The surface covered by the binder was mostly helical, mixing charged side chains with small ones, and it ran into a hydrophobic patch formed partly by neighboring strands and a loop. It belonged to an ABM domain-containing protein from Gammaproteobacteria, and the binder was a 113-residue nanobody.

Target sequence: MYGFILHAHTRPERAEAFEQLFRAYVEPSRAEPGCVQYHMLRDAADPSQFIFFEVWASREAFAEHTALPHMRAFSERRMDYLQRDFEIREIEMLSA

Starting nanobody: DVQLVESGGGLVQPGGSLRLSCAASESTFRYHAMAWYRQGPGEQRELVAVITPGGRTDYADSVKGRFTISRDNAKNMVYLLMSNLRPEDTAVYYCNRDAYGPWGQGTQVTVSS

The predicted pose of the binder on its target:
């Protein structure tokens, strides 16, 4: 299992575009063979702050996800959406 | 915690070749997708090549047939062999892990006569 919490600190003027983009990725990501959990969240008080809770069956499963064409295309332009780069904290699942 | 160090850049004439190297400082290197990106003067950063843990590769159309990405999991290295270089290949080249990883300082490649 490879799990993490990712914080996306979007530019306020790009927050809606970021949300629309990643909402479209949720179901395809959940359908990937190695996806165990995939949850897109937004801070309740700040609509520019997004959180992703993801669990993948292995680091290799996550690597296949990041190598998909749309993930690579997003990475080229991610700083156009973000005030600063992603903050990622690896986590351990203690419950189901 | 992950440090990626790019090297091998320099000044080269059109038609020349260079090999870039990226050293990773982590024991889990072999489990990650690795990529090269580049950013030319006044331009957006763009993907150049990607290699998966299983060795599958993909390239930007602008470099297909001229550039080759490879990896050495025993040495925690990823490479970009650049052949038949053109002035438009002039850029700072960055390696990157899993599309989400931090950016390093990069290595400058300059192609001019």
């Amino acid at each position: 299992m490879y799990g993490f919490i990712l914080h996306a600190h979007t530019r306020p003027e790009r927050a809606e575009a970021f949300e629309q983009l990643f909402r479209a990725y949720v179901e395809p990501s959940r359908a990937e063979p190695g996806c165990v959990q995939y949850h897109m969240l937004r801070d309740a008080a700040d609509p520019s702050q997004f959180i992703f809770f993801e669990v993948w069956a292995s680091r290799e499963a996550f690597a296949e996800h990041t190598a998909l064409p749309h993930m690579r295309a997003f990475s080229e332009r991610r700083m156009d959406y973000l005030q600063r780069d992603f903050e990622i904290r690896e986590i351990e699942m203690l419950s189901a | 915690d992950v440090q990626l160090v790019e090297s091998g850049g320099g000044l080269v004439q059109p038609g020349g070749s260079l090999r870039l190297s990226c050293a990773a400082s982590e024991s889990t290197f072999r489990y990650h997708a690795m990529a090269w990106y580049r950013q030319g003067p006044g331009e957006q950063r763009e993907l150049v090549a990607v290699i998966t843990p299983g060795g599958r590769t993909d390239y930007a159309d602008s470099v297909k047939g001229r550039f080759t990405i490879s990896r050495d999991n025993a040495k925690n290295m990823v490479y970009l062999l650049m052949s038949n270089l053109r002035p438009e290949d002039t850029a700072v080249y960055y390696c990157n892990r899993d599309a989400y990883g931090p950016w390093g300082q990069g290595t400058q490649v300059t192609v001019s006569s």

Numbering ran sequentially along each chain, following no antibody scheme. All structures and binding effects were computed estimates that only experiments could confirm.

At the start, the nanobody's CDR1 and CDR2 loops lay against the target's helices, framework residues met target Ser75 and Glu76, and CDR3 reached the hydrophobic patch. Each candidate carried substitutions in the best nanobody so far, the incumbent.

Carrying Asp58Trp in CDR2 and Arg97Ser in CDR3, the first candidate was predicted to attach far less firmly. Asp58 had formed a salt bridge with target Arg72, whereas Arg97 had only grazed target Tyr2. No reliable pose emerged. Replacing a paired carboxylate with a bulky, neutral ring was a plausible cause, though the substitutions were not separated.

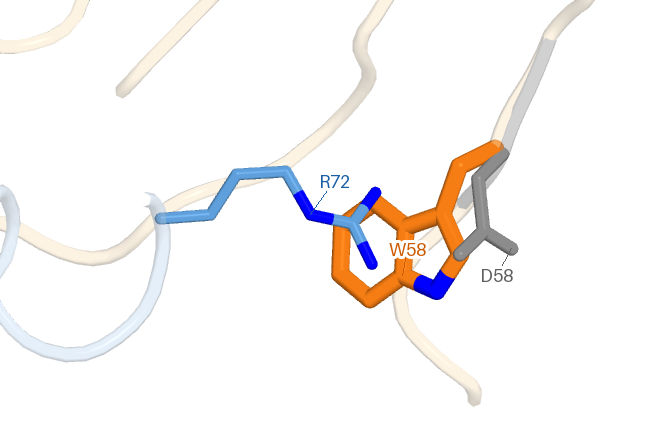
Asp58Trp beside target Arg72, with the variant laid onto the earlier pose, the old side chain gray, the new one orange and the target residue blue. The close-ups each come from a single predicted structure, whose polar contacts are dashed; the text follows the consensus of the predictions, so the two can differ.

The Thr28Ser and Tyr31Phe candidate, altered in CDR1, was modelled as neither stronger nor weaker, and the incumbent stayed. Phe31 rested against target Arg59 and Glu60 as tyrosine had, suggesting that the hydroxyl was dispensable. Ser28 gave up only a marginal contact with target Arg59.

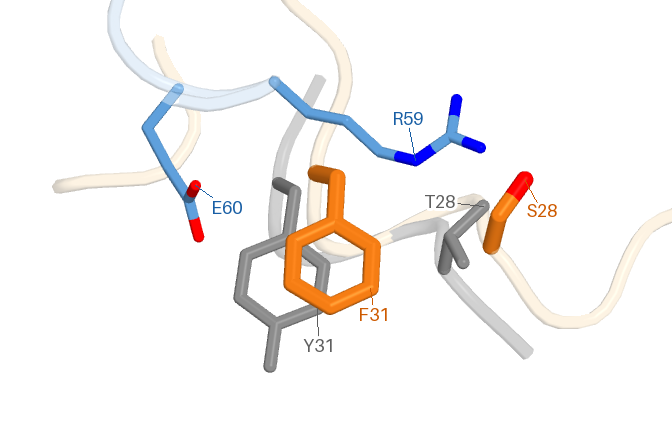
Tyr31Phe and Thr28Ser beside target Arg59 and Glu60.

Relative to the incumbent, His32Arg in CDR1 seemed to disfavor complex formation in the model. Histidine had lightly brushed target Arg59 and Ala63, and the arginine variant could not be placed with confidence. A longer, positive side chain may have been unwelcome so near a target arginine.

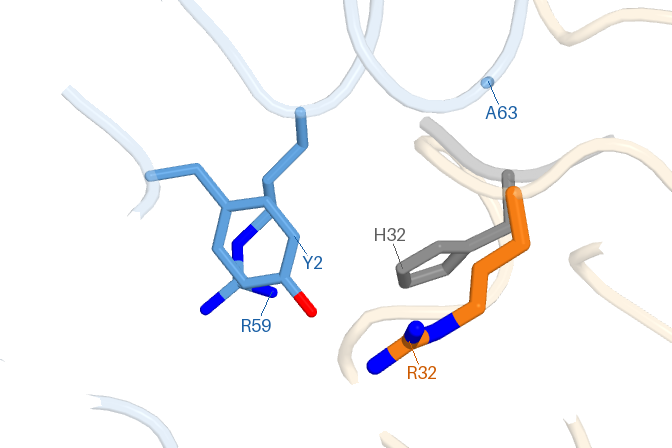
His32Arg with target Tyr2, Arg59 and Ala63.

The CDR3 pair Asn96Asp and Tyr100Ile was a predicted winner by a wide margin and became the incumbent. Asp96 made a salt bridge with target Arg78, which asparagine had scarcely reached. Tyr100 had contacted target Leu6, Phe62, Met71, Phe86 and Ile88, while the smaller isoleucine kept only Phe86 and Ile88. Nearby, binder Pro102 gained contact with target Asp85, and binder Trp103 with target Met79, although some hydrogen bonds elsewhere were lost. Either the charge pair or a better-seated loop could have produced the gain.

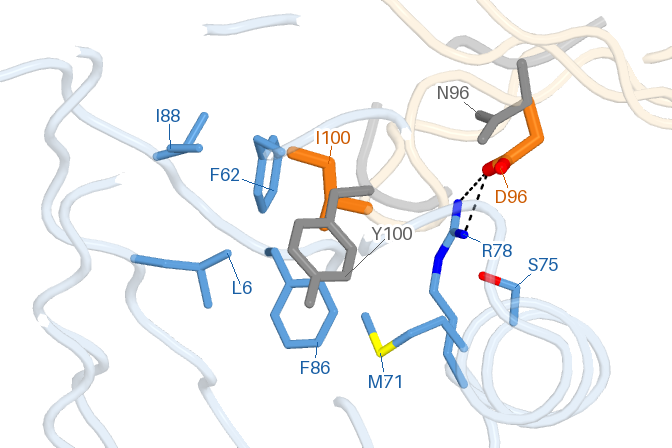
Tyr100Ile and Asn96Asp among target Leu6, Phe62, Met71, Arg78, Phe86 and Ile88.

Checked in silico, Asp58Gly with Asp98Pro looked like a major downgrade. Asp58 had paired with target Arg72, and Asp98 in CDR3 had lain against target Phe62 and Thr66. The candidate had no dependable pose. Glycine removed a charge and proline restricted the backbone, so either might have been responsible.

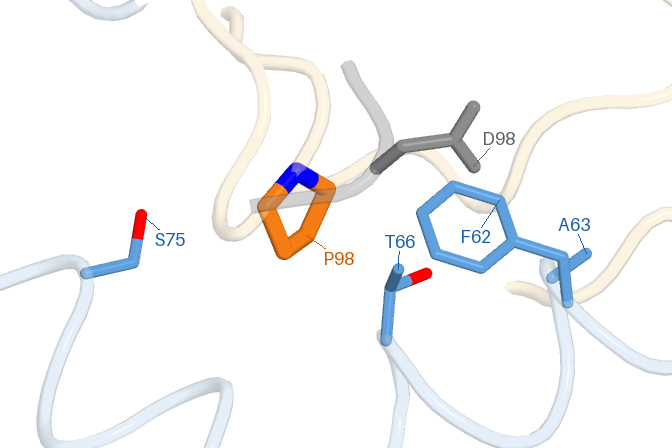
Asp98Pro with target Phe62, Ala63, Thr66 and Ser75.

With Asp98Glu and Ile100Glu, predicted binding went down sharply. Ile100 had sat against target Phe86 and Ile88, where a carboxylate would probably shed water without finding a compensating charge. The longer side chain at position 98 might also have fitted poorly by target Phe62 and Thr66, but the modelled complex was too uncertain to tell.

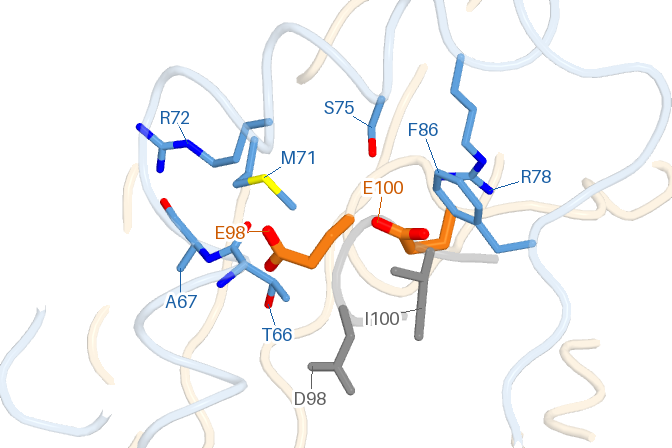
Ile100Glu and Asp98Glu laid onto the earlier pose, near target Thr66, Met71, Arg78 and Phe86.

Carrying Thr52Tyr and Pro53His in CDR2, the nanobody was expected to hold the target much less firmly. Tyr52 leaned on target Ala67, which threonine had only skimmed, while His53 kept proline's contact with target Glu60 but lost Ala63. The binder shifted, separating its Ala33 from target Ala63 and its Val50 from target Arg72. The larger rings may have prevented a close approach to the helix.

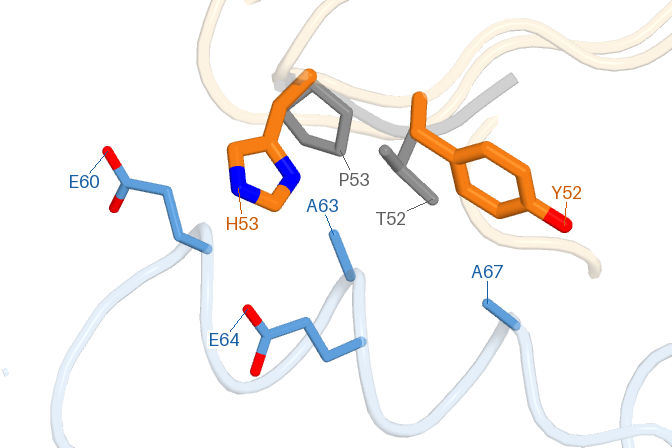
Pro53His and Thr52Tyr with target Glu60, Ala63, Glu64 and Ala67.

The Arg56Tyr and Ile100Trp candidate was computed to be much the weaker binder. Arg56 in CDR2 had formed a salt bridge with target Glu64, and tyrosine found no lasting partner. Trp100 lost target Ile88 but spread across Phe62, Thr66, Met71, Phe74 and Phe86. This broader hydrophobic contact either failed to repay the lost charge pair or was itself a poor fit.

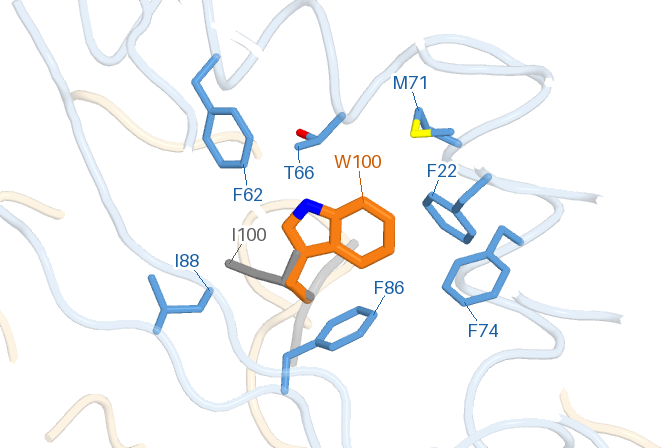
Ile100Trp among target Phe22, Phe62, Thr66, Met71, Phe74, Phe86 and Ile88.

Thr52Val, together with the reversion Asp96Asn, appeared to favor the modelled complex, and this candidate became the incumbent. Valine, shaped like threonine but nonpolar, made the same faint contacts with target Glu64 and Ala67. Position 96 lost its salt bridge to target Arg78, while binder His32 gained packing against target Tyr2 and Arg59 and a hydrogen bond to the latter. Contacts at the substituted positions did not explain the improvement. Asp96 nevertheless seemed dispensable, which pointed toward Ile100 as the source of the earlier gain without isolating it.

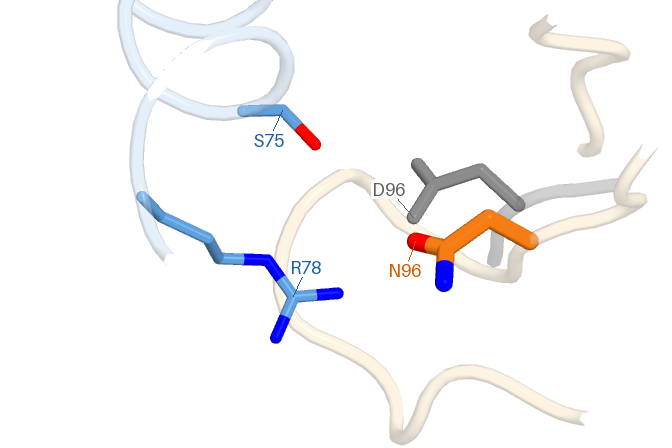
Asp96Asn beside target Ser75 and Arg78.

Asp58Ser with Arg97Asn was a heavy loser in the predictions. The substitutions removed the side chains that made a salt bridge to target Arg72 and, in this incumbent, a hydrogen bond to target Tyr2. No convincing pose remained. Every replacement of Asp58 had fared badly, suggesting that its charge mattered, although each came with a second substitution.

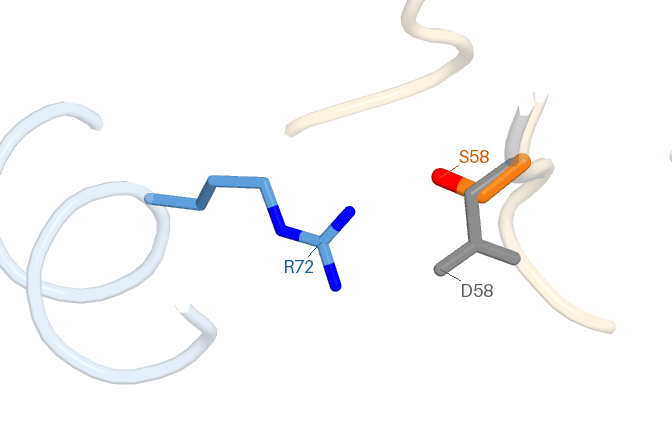
Asp58Ser laid onto the earlier pose, beside target Arg72.

In silico, Arg56Gly alone looked like a severe downgrade. The salt bridge to target Glu64 vanished, and the nanobody adopted a different pose, with Gly56 just reaching target Ala24 and Pro28. Arg56 therefore seemed to help fix the binder's orientation, though glycine's flexibility could have added to the damage.

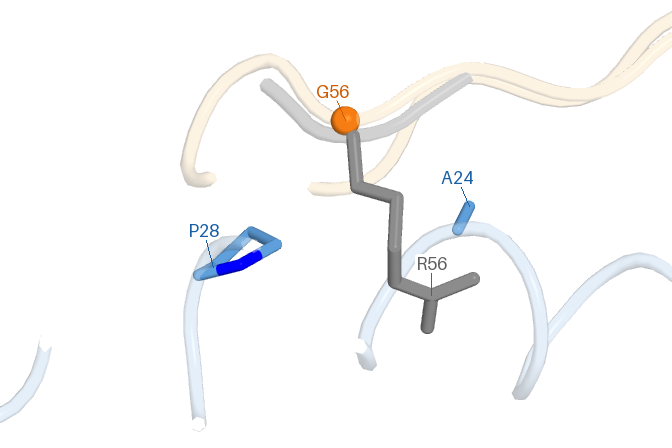
Arg56Gly near target Ala24 and Pro28, with the old binder laid onto the new pose.

With Val50Leu and Arg56Trp in CDR2, computed binding fell steeply. Val50 had made only glancing contact with target Arg72, while Arg56 had supplied a charge for target Glu64 that tryptophan could not. The candidate's placement was unresolved, and the missing salt bridge was the likelier explanation.

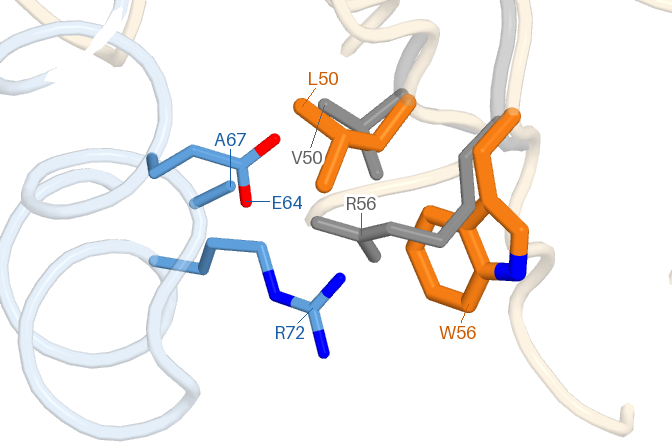
Arg56Trp and Val50Leu laid onto the earlier pose, with target Glu64, Ala67 and Arg72.

Carrying Gly101Asp in CDR3, the binder was predicted to attach less firmly. The backbone hydrogen bond to target Arg78 survived, and binder Ile100 gained contact with target Phe4 and Leu6. However, framework Tyr37 lost its hydrogen bond to target Ser75. These mixed changes gave no clear cause, though the loop may have preferred glycine's backbone freedom.

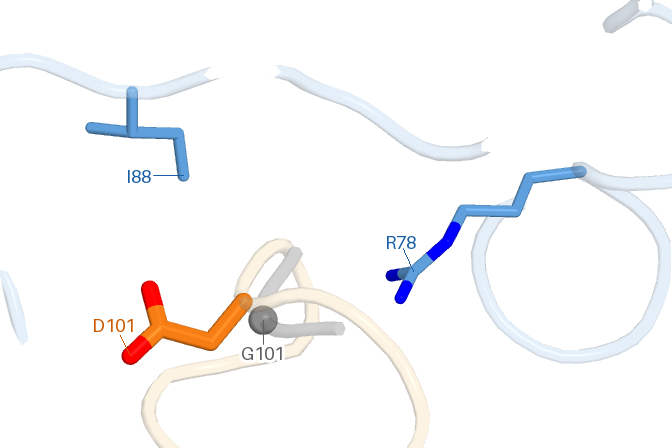
Gly101Asp with target Arg78 and Ile88.

The Pro53Asp and Arg56Lys candidate was modelled as weaker than the incumbent. Proline had rested on target Glu60 and Ala63, whereas aspartate brought a negative charge close to that glutamate, probably repelling it. Lys56 stayed positive yet did not maintain the bridge to target Glu64, suggesting that arginine's reach and shape mattered too.

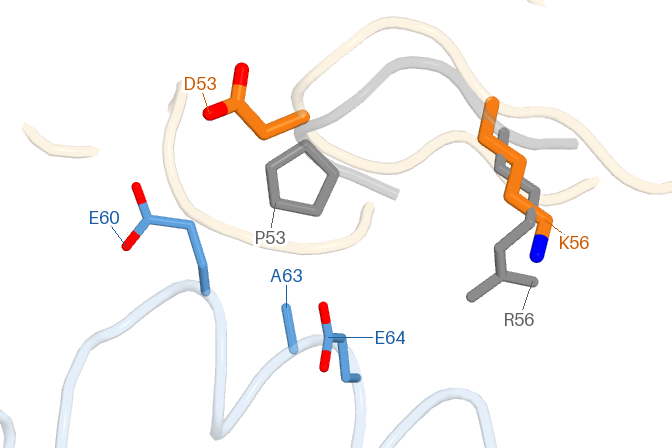
Pro53Asp and Arg56Lys with target Glu60, Ala63 and Glu64.

Relative to the incumbent, Asn96Gln with Gly101Tyr was computed to disfavor complex formation. Gln96 hydrogen-bonded to target Ser75, which asparagine had hardly touched. Tyr101 kept the backbone bond to target Arg78, met Ile88 and hydrogen-bonded to Glu90. Meanwhile, binder Tyr37 lost its bond to target Ser75, and binder Leu47 its packing against target Glu76. The new contacts may have come at the framework's expense.

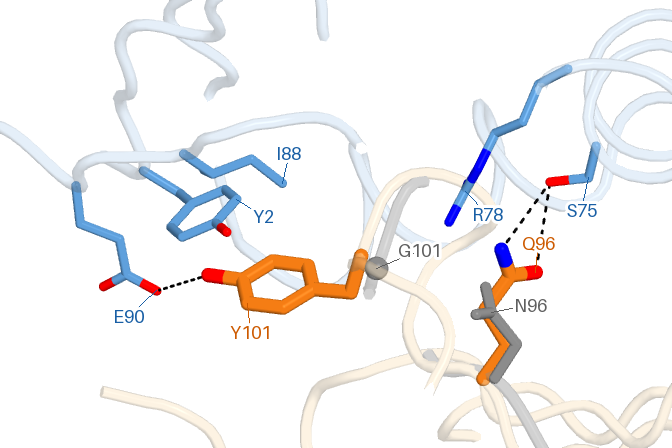
Gly101Tyr and Asn96Gln with target Tyr2, Ser75, Arg78, Ile88 and Glu90.

Val50Leu alone was a predicted winner and became the incumbent. Where valine had grazed target Arg72, the longer leucine settled against target Ala67, plausibly filling space over that small, nonpolar side chain. This result also implicated Arg56Trp in the earlier paired loss, showing how a harmful substitution could mask a useful one.

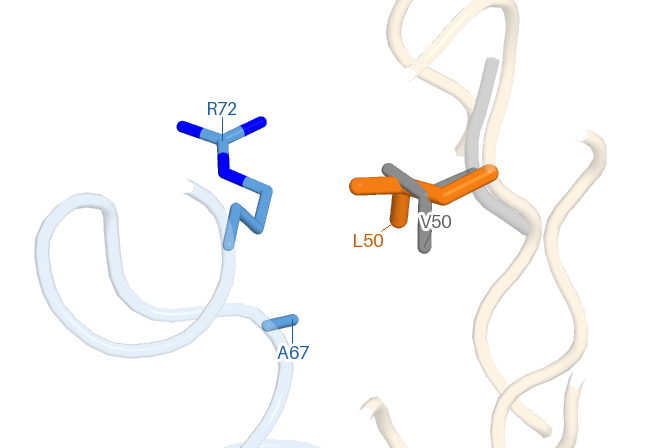
Val50Leu with target Ala67 and Arg72.

The best design overall carried Val50Leu, Thr52Val and Tyr100Ile. It was predicted to bind far better than the starting nanobody, with a confidently modelled interface.

Final nanobody: DVQLVESGGGLVQPGGSLRLSCAASESTFRYHAMAWYRQGPGEQRELVALIVPGGRTDYADSVKGRFTISRDNAKNMVYLLMSNLRPEDTAVYYCNRDAIGPWGQGTQVTVSS

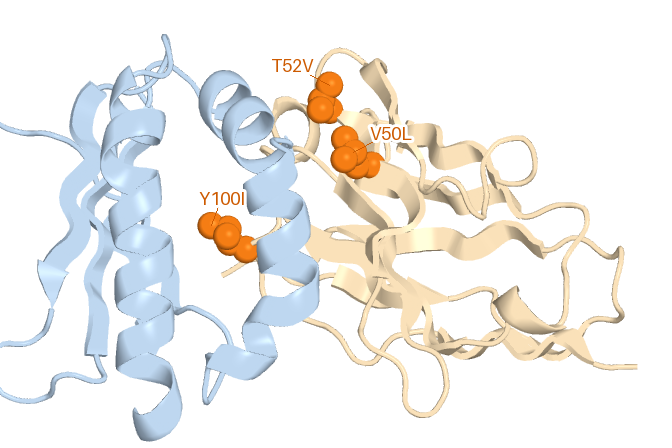
The whole final complex, with the target pale blue, the binder pale orange and the side chains that differ from the start as orange spheres.

Taken together, the predictions favored a binder that kept its CDR2 charge pairs: Arg56 with target Glu64 and, on less direct evidence, Asp58 with target Arg72. Beside them, modest nonpolar side chains suited the helical surface, namely Leu50, Val52 and Pro53. In CDR1, either tyrosine or phenylalanine served at position 31, and histidine was preferred to arginine at 32.

In CDR3, the favored arrangement placed a branched, hydrophobic Ile100 against target Phe62, Phe86 and Ile88, retained Asp98 and Gly101, and offered backbone hydrogen bonds to target Arg78. Framework Tyr37, Leu47 and Trp103 also lined the interface, though they were never varied. The predictions went against candidates that broke either CDR2 salt bridge, put bulky rings at 52 and 53, added a side chain at 101, brought like charges near target Arg59 or Glu60, or placed an acid at the hydrophobic patch.